Mutations in a minibinder against holo-[acyl-carrier-protein] synthase

The target was holo-[acyl-carrier-protein] synthase from a Gammaproteobacteria bacterium.

Target sequence: MIIGTGIDIVEIDRFKKIKDLKGIAKKILHTNELEEFNKKVKDQTIFLAKKFAFKEAFVKALGTGFREPYYLDRIEIIKDKLGKPSIIAHEEAKKEFEDLGITKAHVSLSDTENYVVAFVVLET

Starting binder sequence: NDDLSPDDTPSEMAEKLYRKMARRARGEGDEDMKFILYLIAQILAREAEGKDPRAFFESITAESLEELGFDEETAEKAARLLRAALEN

Computed backbone of the complex, before any changes:
Amino acid sequence: MIIGTGIDIVEIDRFKKIKDLKGIAKKILHTNELEEFNKKVKDQTIFLAKKFAFKEAFVKALGTGFREPYYLDRIEIIKDKLGKPSIIAHEEAKKEFEDLGITKAHVSLSDTENYVVAFVVLET
Amino acid sequence: NDDLSPDDTPSEMAEKLYRKMARRARGEGDEDMKFILYLIAQILAREAEGKDPRAFFESITAESLEELGFDEETAEKAARLLRAALEN
């Protein structure tokens, strides 16, 4: 049963306007994602834009807005064993995720030079 | 109704403030600020966790926002919009 869907569109240039991208990244990335971000030489802006788009689409699919426990740094975007993006909820977010009975999170990303589009479907 | 309440959690107050600020920015013809204001609200909601939300948001200044990584012009505009949003 589908319990929610979310889509988010991010214009990459909006992240280019941020003076201290690393400072913002520390606030919105999970620690594992921040480690990966810090290793990038030239792709930090698109990396952050992709992570933000996924996390926003996920939150929209839940219908929770800013509500705890789904702060952006508590949600990690990873690749599964097939190389597809997937979502891990951490700490308090993990418990709520389990309490909602979510068994599958379907995630899709598309990007161009200028935009990232993320789509999330949550199933029980 | 986006009126602030003493019972608001950090995230509830942040969401109301975001909507009030975004509405004002749109009314001023600056729809590009919407993304920045949303990002600021998300970050500040997280930082307000465990604190009195009203007092926390009242403590935010342009300098605070510059320290987060926003340029001076952006930080000053966002701080002005936040002040206005806090006044209901």

Nothing was measured in a laboratory: every structure and every effect described here was computed.

When I43→K was introduced into the binder, the predicted complex was weaker. I43, on helix 2, had rested against target K27 and I28, and the variant could not be placed with confidence. Lysine probably removed a nonpolar contact while bringing a positive charge near target K27. The starting design remained the current lead.

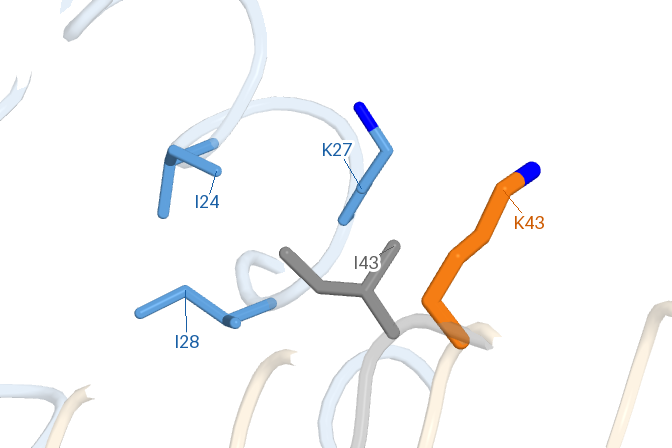
I43→K beside target I24, K27 and I28, with the old side chain gray, the new one orange and the target's residues blue. Dashes in these pictures mark polar contacts in a single prediction; only those that persist from model to model count as bonds in the text.

The Q42→V + G69→A + D71→I variant was set against the current lead, and its predicted binding was far inferior. Q42, on helix 2, had hydrogen-bonded to target E56 and touched target F66 and L72. In a binder loop, G69 had made backbone hydrogen bonds with target K19 and D20, while D71 only grazed that lysine. No reliable pose emerged. The loop may have needed the backbone freedom of glycine, but the three effects could not be separated.

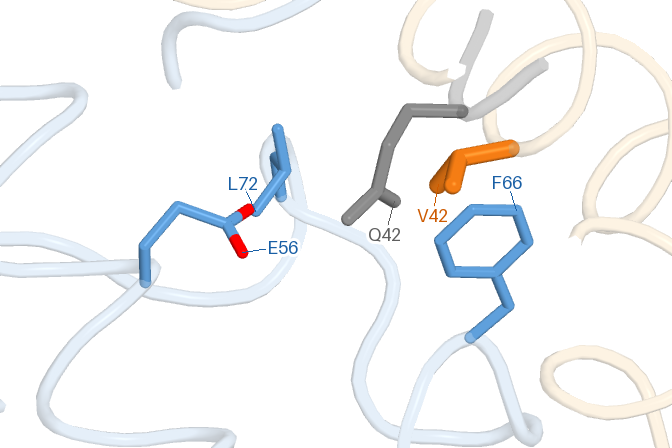
Q42→V, overlaid on the earlier pose, with target E56, F66 and L72.

In this binder, K20→R + E31→A greatly boosted predicted binding. Neither position, on helices 1 and 2 respectively, touched the target consistently before or after, so their contacts did not explain the gain. Elsewhere, binder D32 gained a salt bridge to target K17, and binder D71 settled against target K19, suggesting an indirect effect. Both mutations were carried forward.

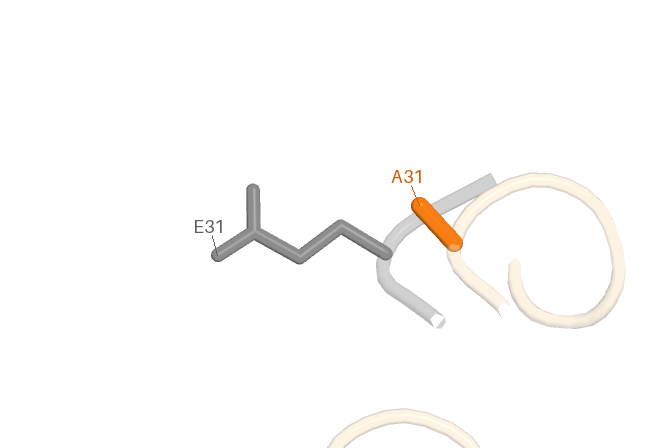
E31→A, with no target residue near enough to be drawn.

If R46→Y + G69→Y + D71→E was made, binding was expected to be far poorer. R46, on helix 2, had lain against target Y71 and paired with target D73, while G69 and D71 had held the target loop around K19. No dependable complex was found. Tyrosine could not supply the salt bridge at position 46 and may have crowded the loop at 69, so either could have contributed.

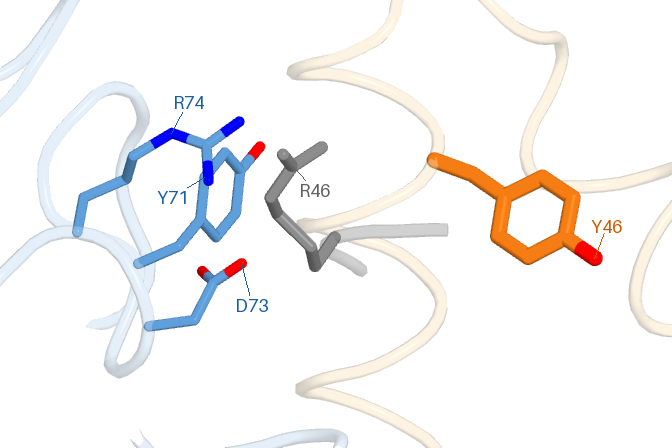
R46→Y, overlaid on the earlier pose, with target Y71, D73 and R74.

Taken as a set, I43→H + E49→P + F70→Y appeared to disfavor modelled binding strongly. I43 had contacted target K27 and I28, and loop residue F70 had covered target I18 and I24. Both replacements added polarity to largely nonpolar contacts. Proline removed an acid near target E68 but may have strained the binder loop. With the variant's placement uncertain, no single cause could be assigned.

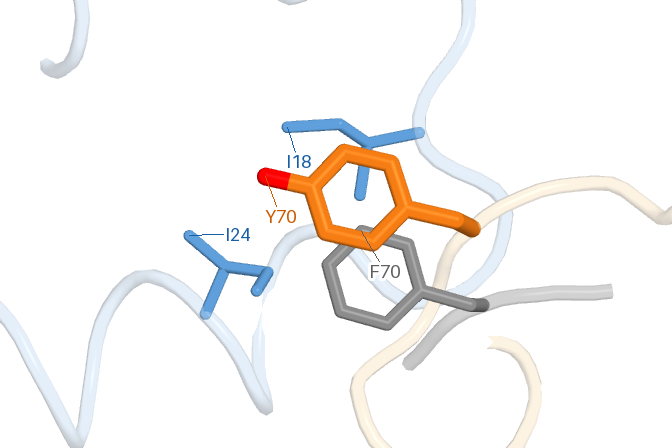
F70→Y beside target I18 and I24.

When G69→S + F70→M was introduced, the predicted complex was much weaker and had no settled geometry. These neighbors had worked side by side, G69 bonding to the backbone of target K19 and D20, and F70 meeting target I18 and I24. Serine may have altered the loop's shape, or flexible methionine may have filled the space less well than a ring.

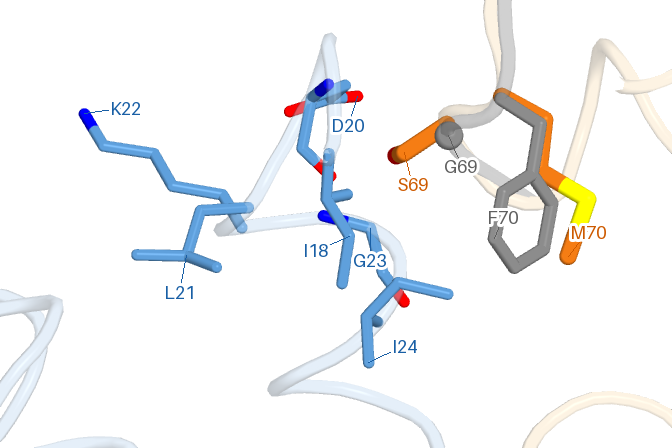
G69→S + F70→M, overlaid on the earlier pose, with target residues including I18, D20 and I24.

The A14→G + E15→D + L68→E variant was compared with the current lead, and its computed binding was far inferior. On helix 1, E15 had leaned on target F66 and A14 had brushed it. L68, on helix 4, had shared a backbone hydrogen bond with target I24 and rested on target K27. No trustworthy pose remained. Glycine and aspartate both tend to destabilize helices, and glutamate may have been a poor substitute for leucine's nonpolar surface, even beside a lysine.

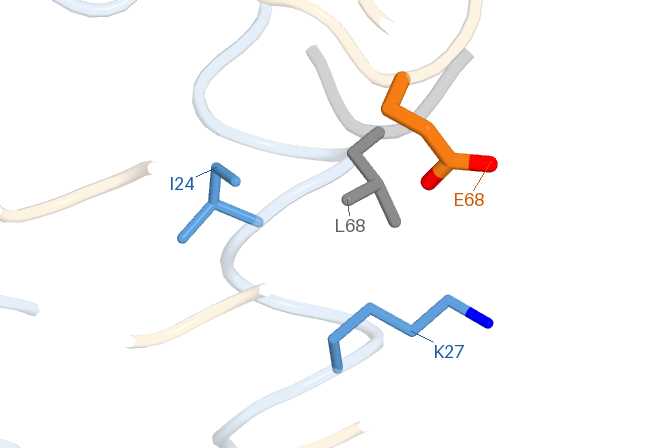
L68→E, overlaid on the earlier pose, with target I24 and K27.

In this binder, Q42→I boosted predicted binding. Glutamine had hydrogen-bonded to target E56 and touched target F66, whereas isoleucine nestled among target F52, F66 and L72. The added hydrophobic contact apparently outweighed the loss of that bond and of a salt bridge between binder D32 and target R14. This variant became the current lead.

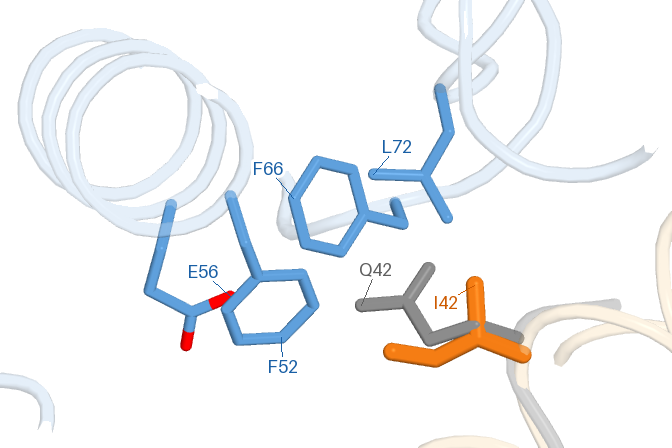
Q42→I among target F52, E56, F66 and L72.

If L39→F was made, binding was predicted to be far poorer. L39, on helix 2, had touched target F52. Phenylalanine also reached target I18, I24 and I28, but the binder shifted. Although E15, Y38 and A41 gained contact with target F66, binder I42, R46 and E47 lost their packing against target F52, Y71 and K27, respectively. The larger ring seemed to win its contacts at the expense of the helix's overall fit.

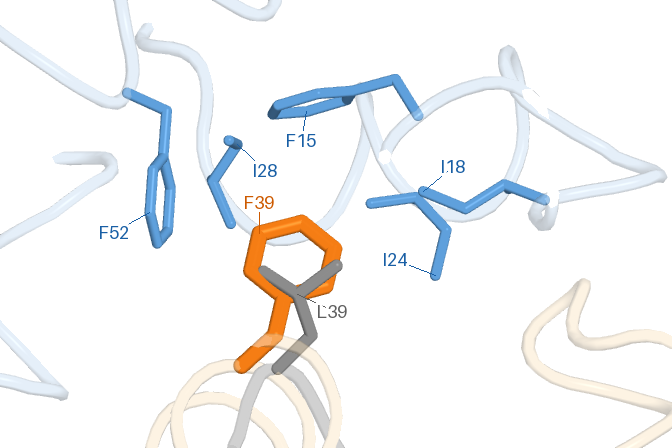
L39→F among target F15, I18, I24, I28 and F52.

Taken together, Y38→F + D71→L appeared to disfavor computed binding strongly. On helix 2, phenylalanine kept tyrosine's packing against target F52 and E56 and added target F66, but lacked the hydroxyl that had bonded to the glutamate. L71 still touched target K19. The missing hydrogen bond was a plausible cause, though removing an acid beside that lysine could also have mattered.

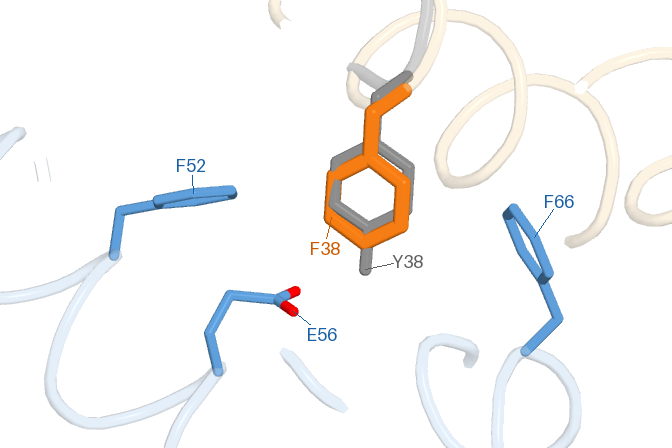
Y38→F beside target F52, E56 and F66.

When Y38→D was introduced, the modelled complex was far weaker, with no reliable arrangement of the two chains. This single mutation isolated position 38. Aspartate removed the ring that had met target F52 and probably placed a negative charge near target E56, where tyrosine had donated a hydrogen bond.

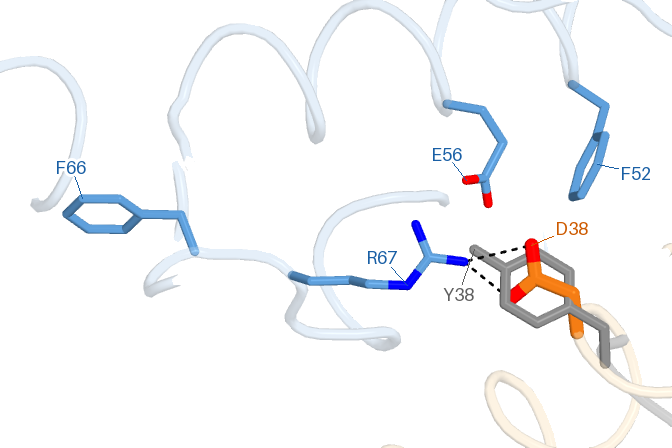
Y38→D with target F52, E56, F66 and R67.

The Y38→V + D71→M variant was set against the current lead, and its predicted binding was far inferior. Valine touched target F52 and F66 but not E56, and binder I42 parted from target F52. Methionine lay against target K17 and K19. Nonpolar contact again seemed unable to replace the tyrosine's hydrogen bond, although the change at position 71 again clouded the comparison.

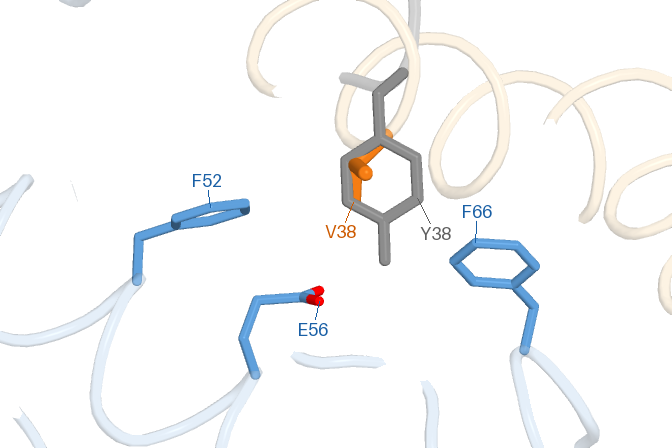
Y38→V beside target F52, E56 and F66.

In this binder, R46→L sharply reduced predicted binding. Leucine touched target Y70, giving up arginine's contact with target Y71 and its salt bridge to target D73. Binder E49 also lost hold of target Y71, and binder I42 left target L72. Arginine's reach and charge were apparently worth more than any repulsion from nearby target R74.

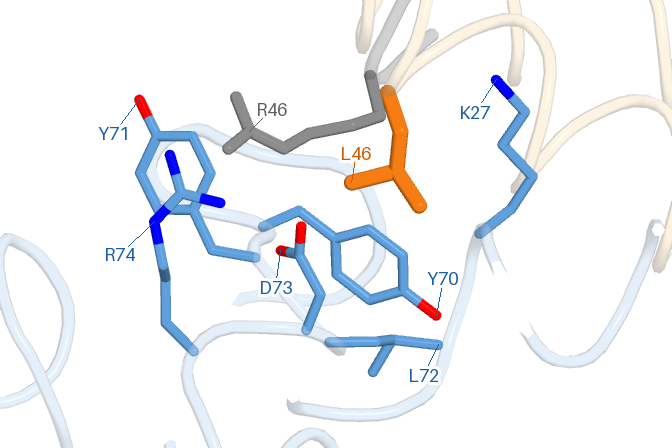
R46→L with target residues including Y70, Y71, D73 and R74.

If F35→Q + R46→Y was made, binding was expected to be much poorer. F35, on helix 2, had sat against target R14, F15 and F52, a largely aromatic patch that polar glutamine probably suited less well. Tyrosine also removed the charge that had paired with target D73. The variant had no convincing pose, and the cost of F35→Q alone remained unknown.

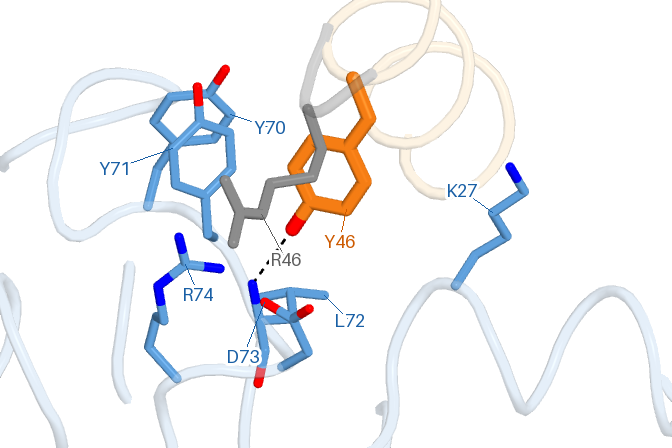
R46→Y with target residues including K27, Y71, D73 and R74.

Taken as a group, E15→K + F35→Y + E47→N appeared to disfavor predicted binding strongly. In the current lead, E15 and E47 had formed salt bridges with target R67 and K27, respectively. The mutations reversed one charge, erased the other and added a hydroxyl to the ring facing target R14, F15 and F52. Any of these might explain why no clear binding mode was found.

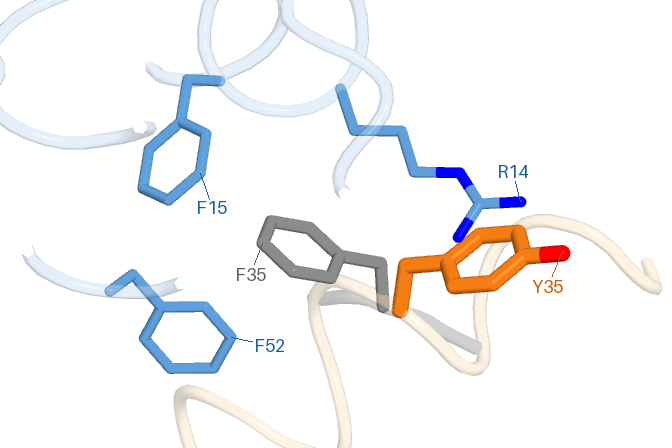
F35→Y, overlaid on the earlier pose, with target R14, F15 and F52.

When I42→K + E47→D + L65→F was introduced, the predicted complex was tighter. K42 kept contact with target F66 while adding a salt bridge to target E56 and a hydrogen bond to the backbone of target G65. D47 preserved the salt bridge to target K27, and position 65, on binder helix 4, made no lasting target contact in either form. Binder S11, E15 and Y18 closed on target F66, though binder G69 lost its bond to target K19. No mutation could be credited alone, and all three entered the current lead.

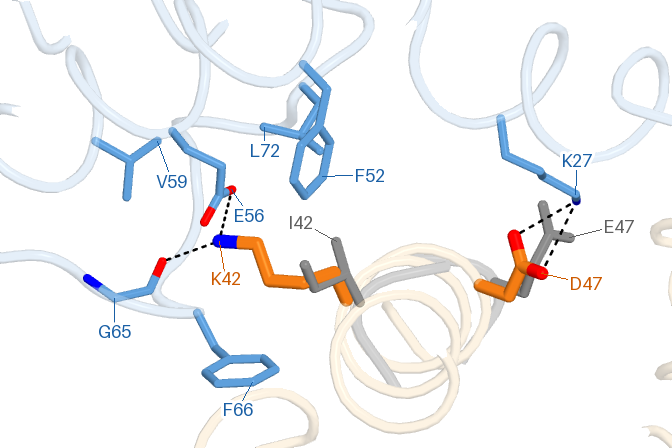
I42→K + E47→D with target residues including K27, E56, G65 and F66.

The E15→D + K42→I variant was compared with the current lead, and its predicted binding was about the same. The shorter D15 lost contact with target F66, as did binder S11, Y18 and Y38. Isoleucine exchanged lysine's polar bonds for packing among target F52, F66 and L72. Position 42 therefore seemed to accept either chemistry, although the two mutations might have offset each other. Neither was kept.

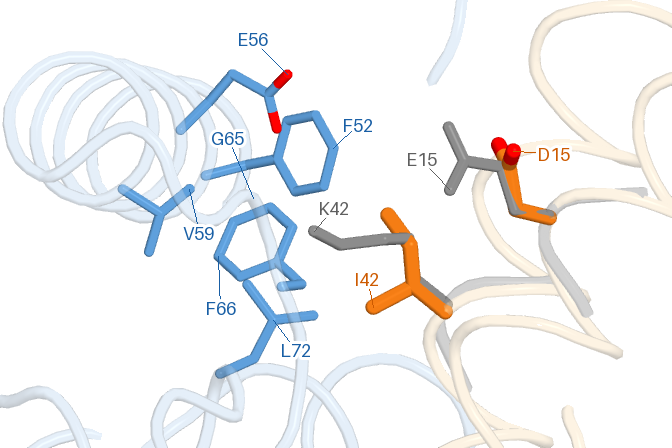
E15→D + K42→I with target residues including F52, E56, F66 and L72.

The best design carried K20→R + E31→A + Q42→K + E47→D + L65→F. It had a confidently modelled interface and was predicted to bind far better than the starting design.

Final binder sequence: NDDLSPDDTPSEMAEKLYRRMARRARGEGDADMKFILYLIAKILARDAEGKDPRAFFESITAESFEELGFDEETAEKAARLLRAALEN

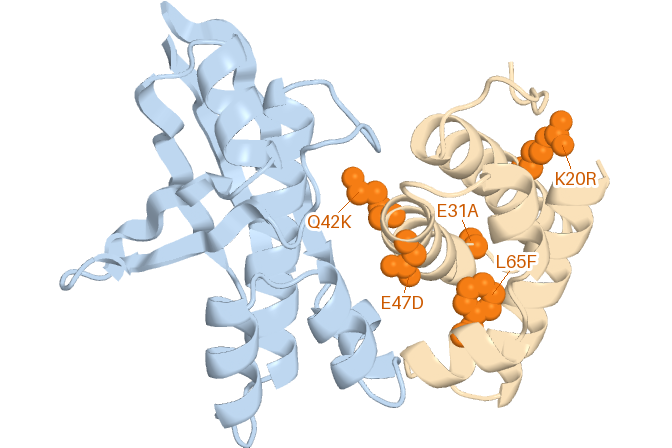
The final complex, with the target pale blue, the binder pale orange and the side chains that differ from the start shown as orange spheres.

Overall, the predictions favored a binder whose helix 2 combined closely fitted nonpolar side chains with a few polar anchors. The clearest preferences were for leucine rather than a larger ring at 39, isoleucine rather than lysine at 43, tyrosine at 38 bonding to target E56, and arginine at 46 pairing with target D73. Position 42 could use isoleucine to pack against target F52, F66 and L72, or lysine to reach target E56. The pair R20 and A31 was also favored, for reasons the contacts left unclear.

On the less direct evidence of combined mutations, the predictions favored keeping F35 against target F15 and F52, an acid at 47 facing target K27, and the binder's L68, G69, F70 and D71 along the target stretch from I18 to K27. They argued against replacing that glycine, adding polarity at 35, 43 or 70, and trading the anchors at 38 and 46 for nonpolar contact alone.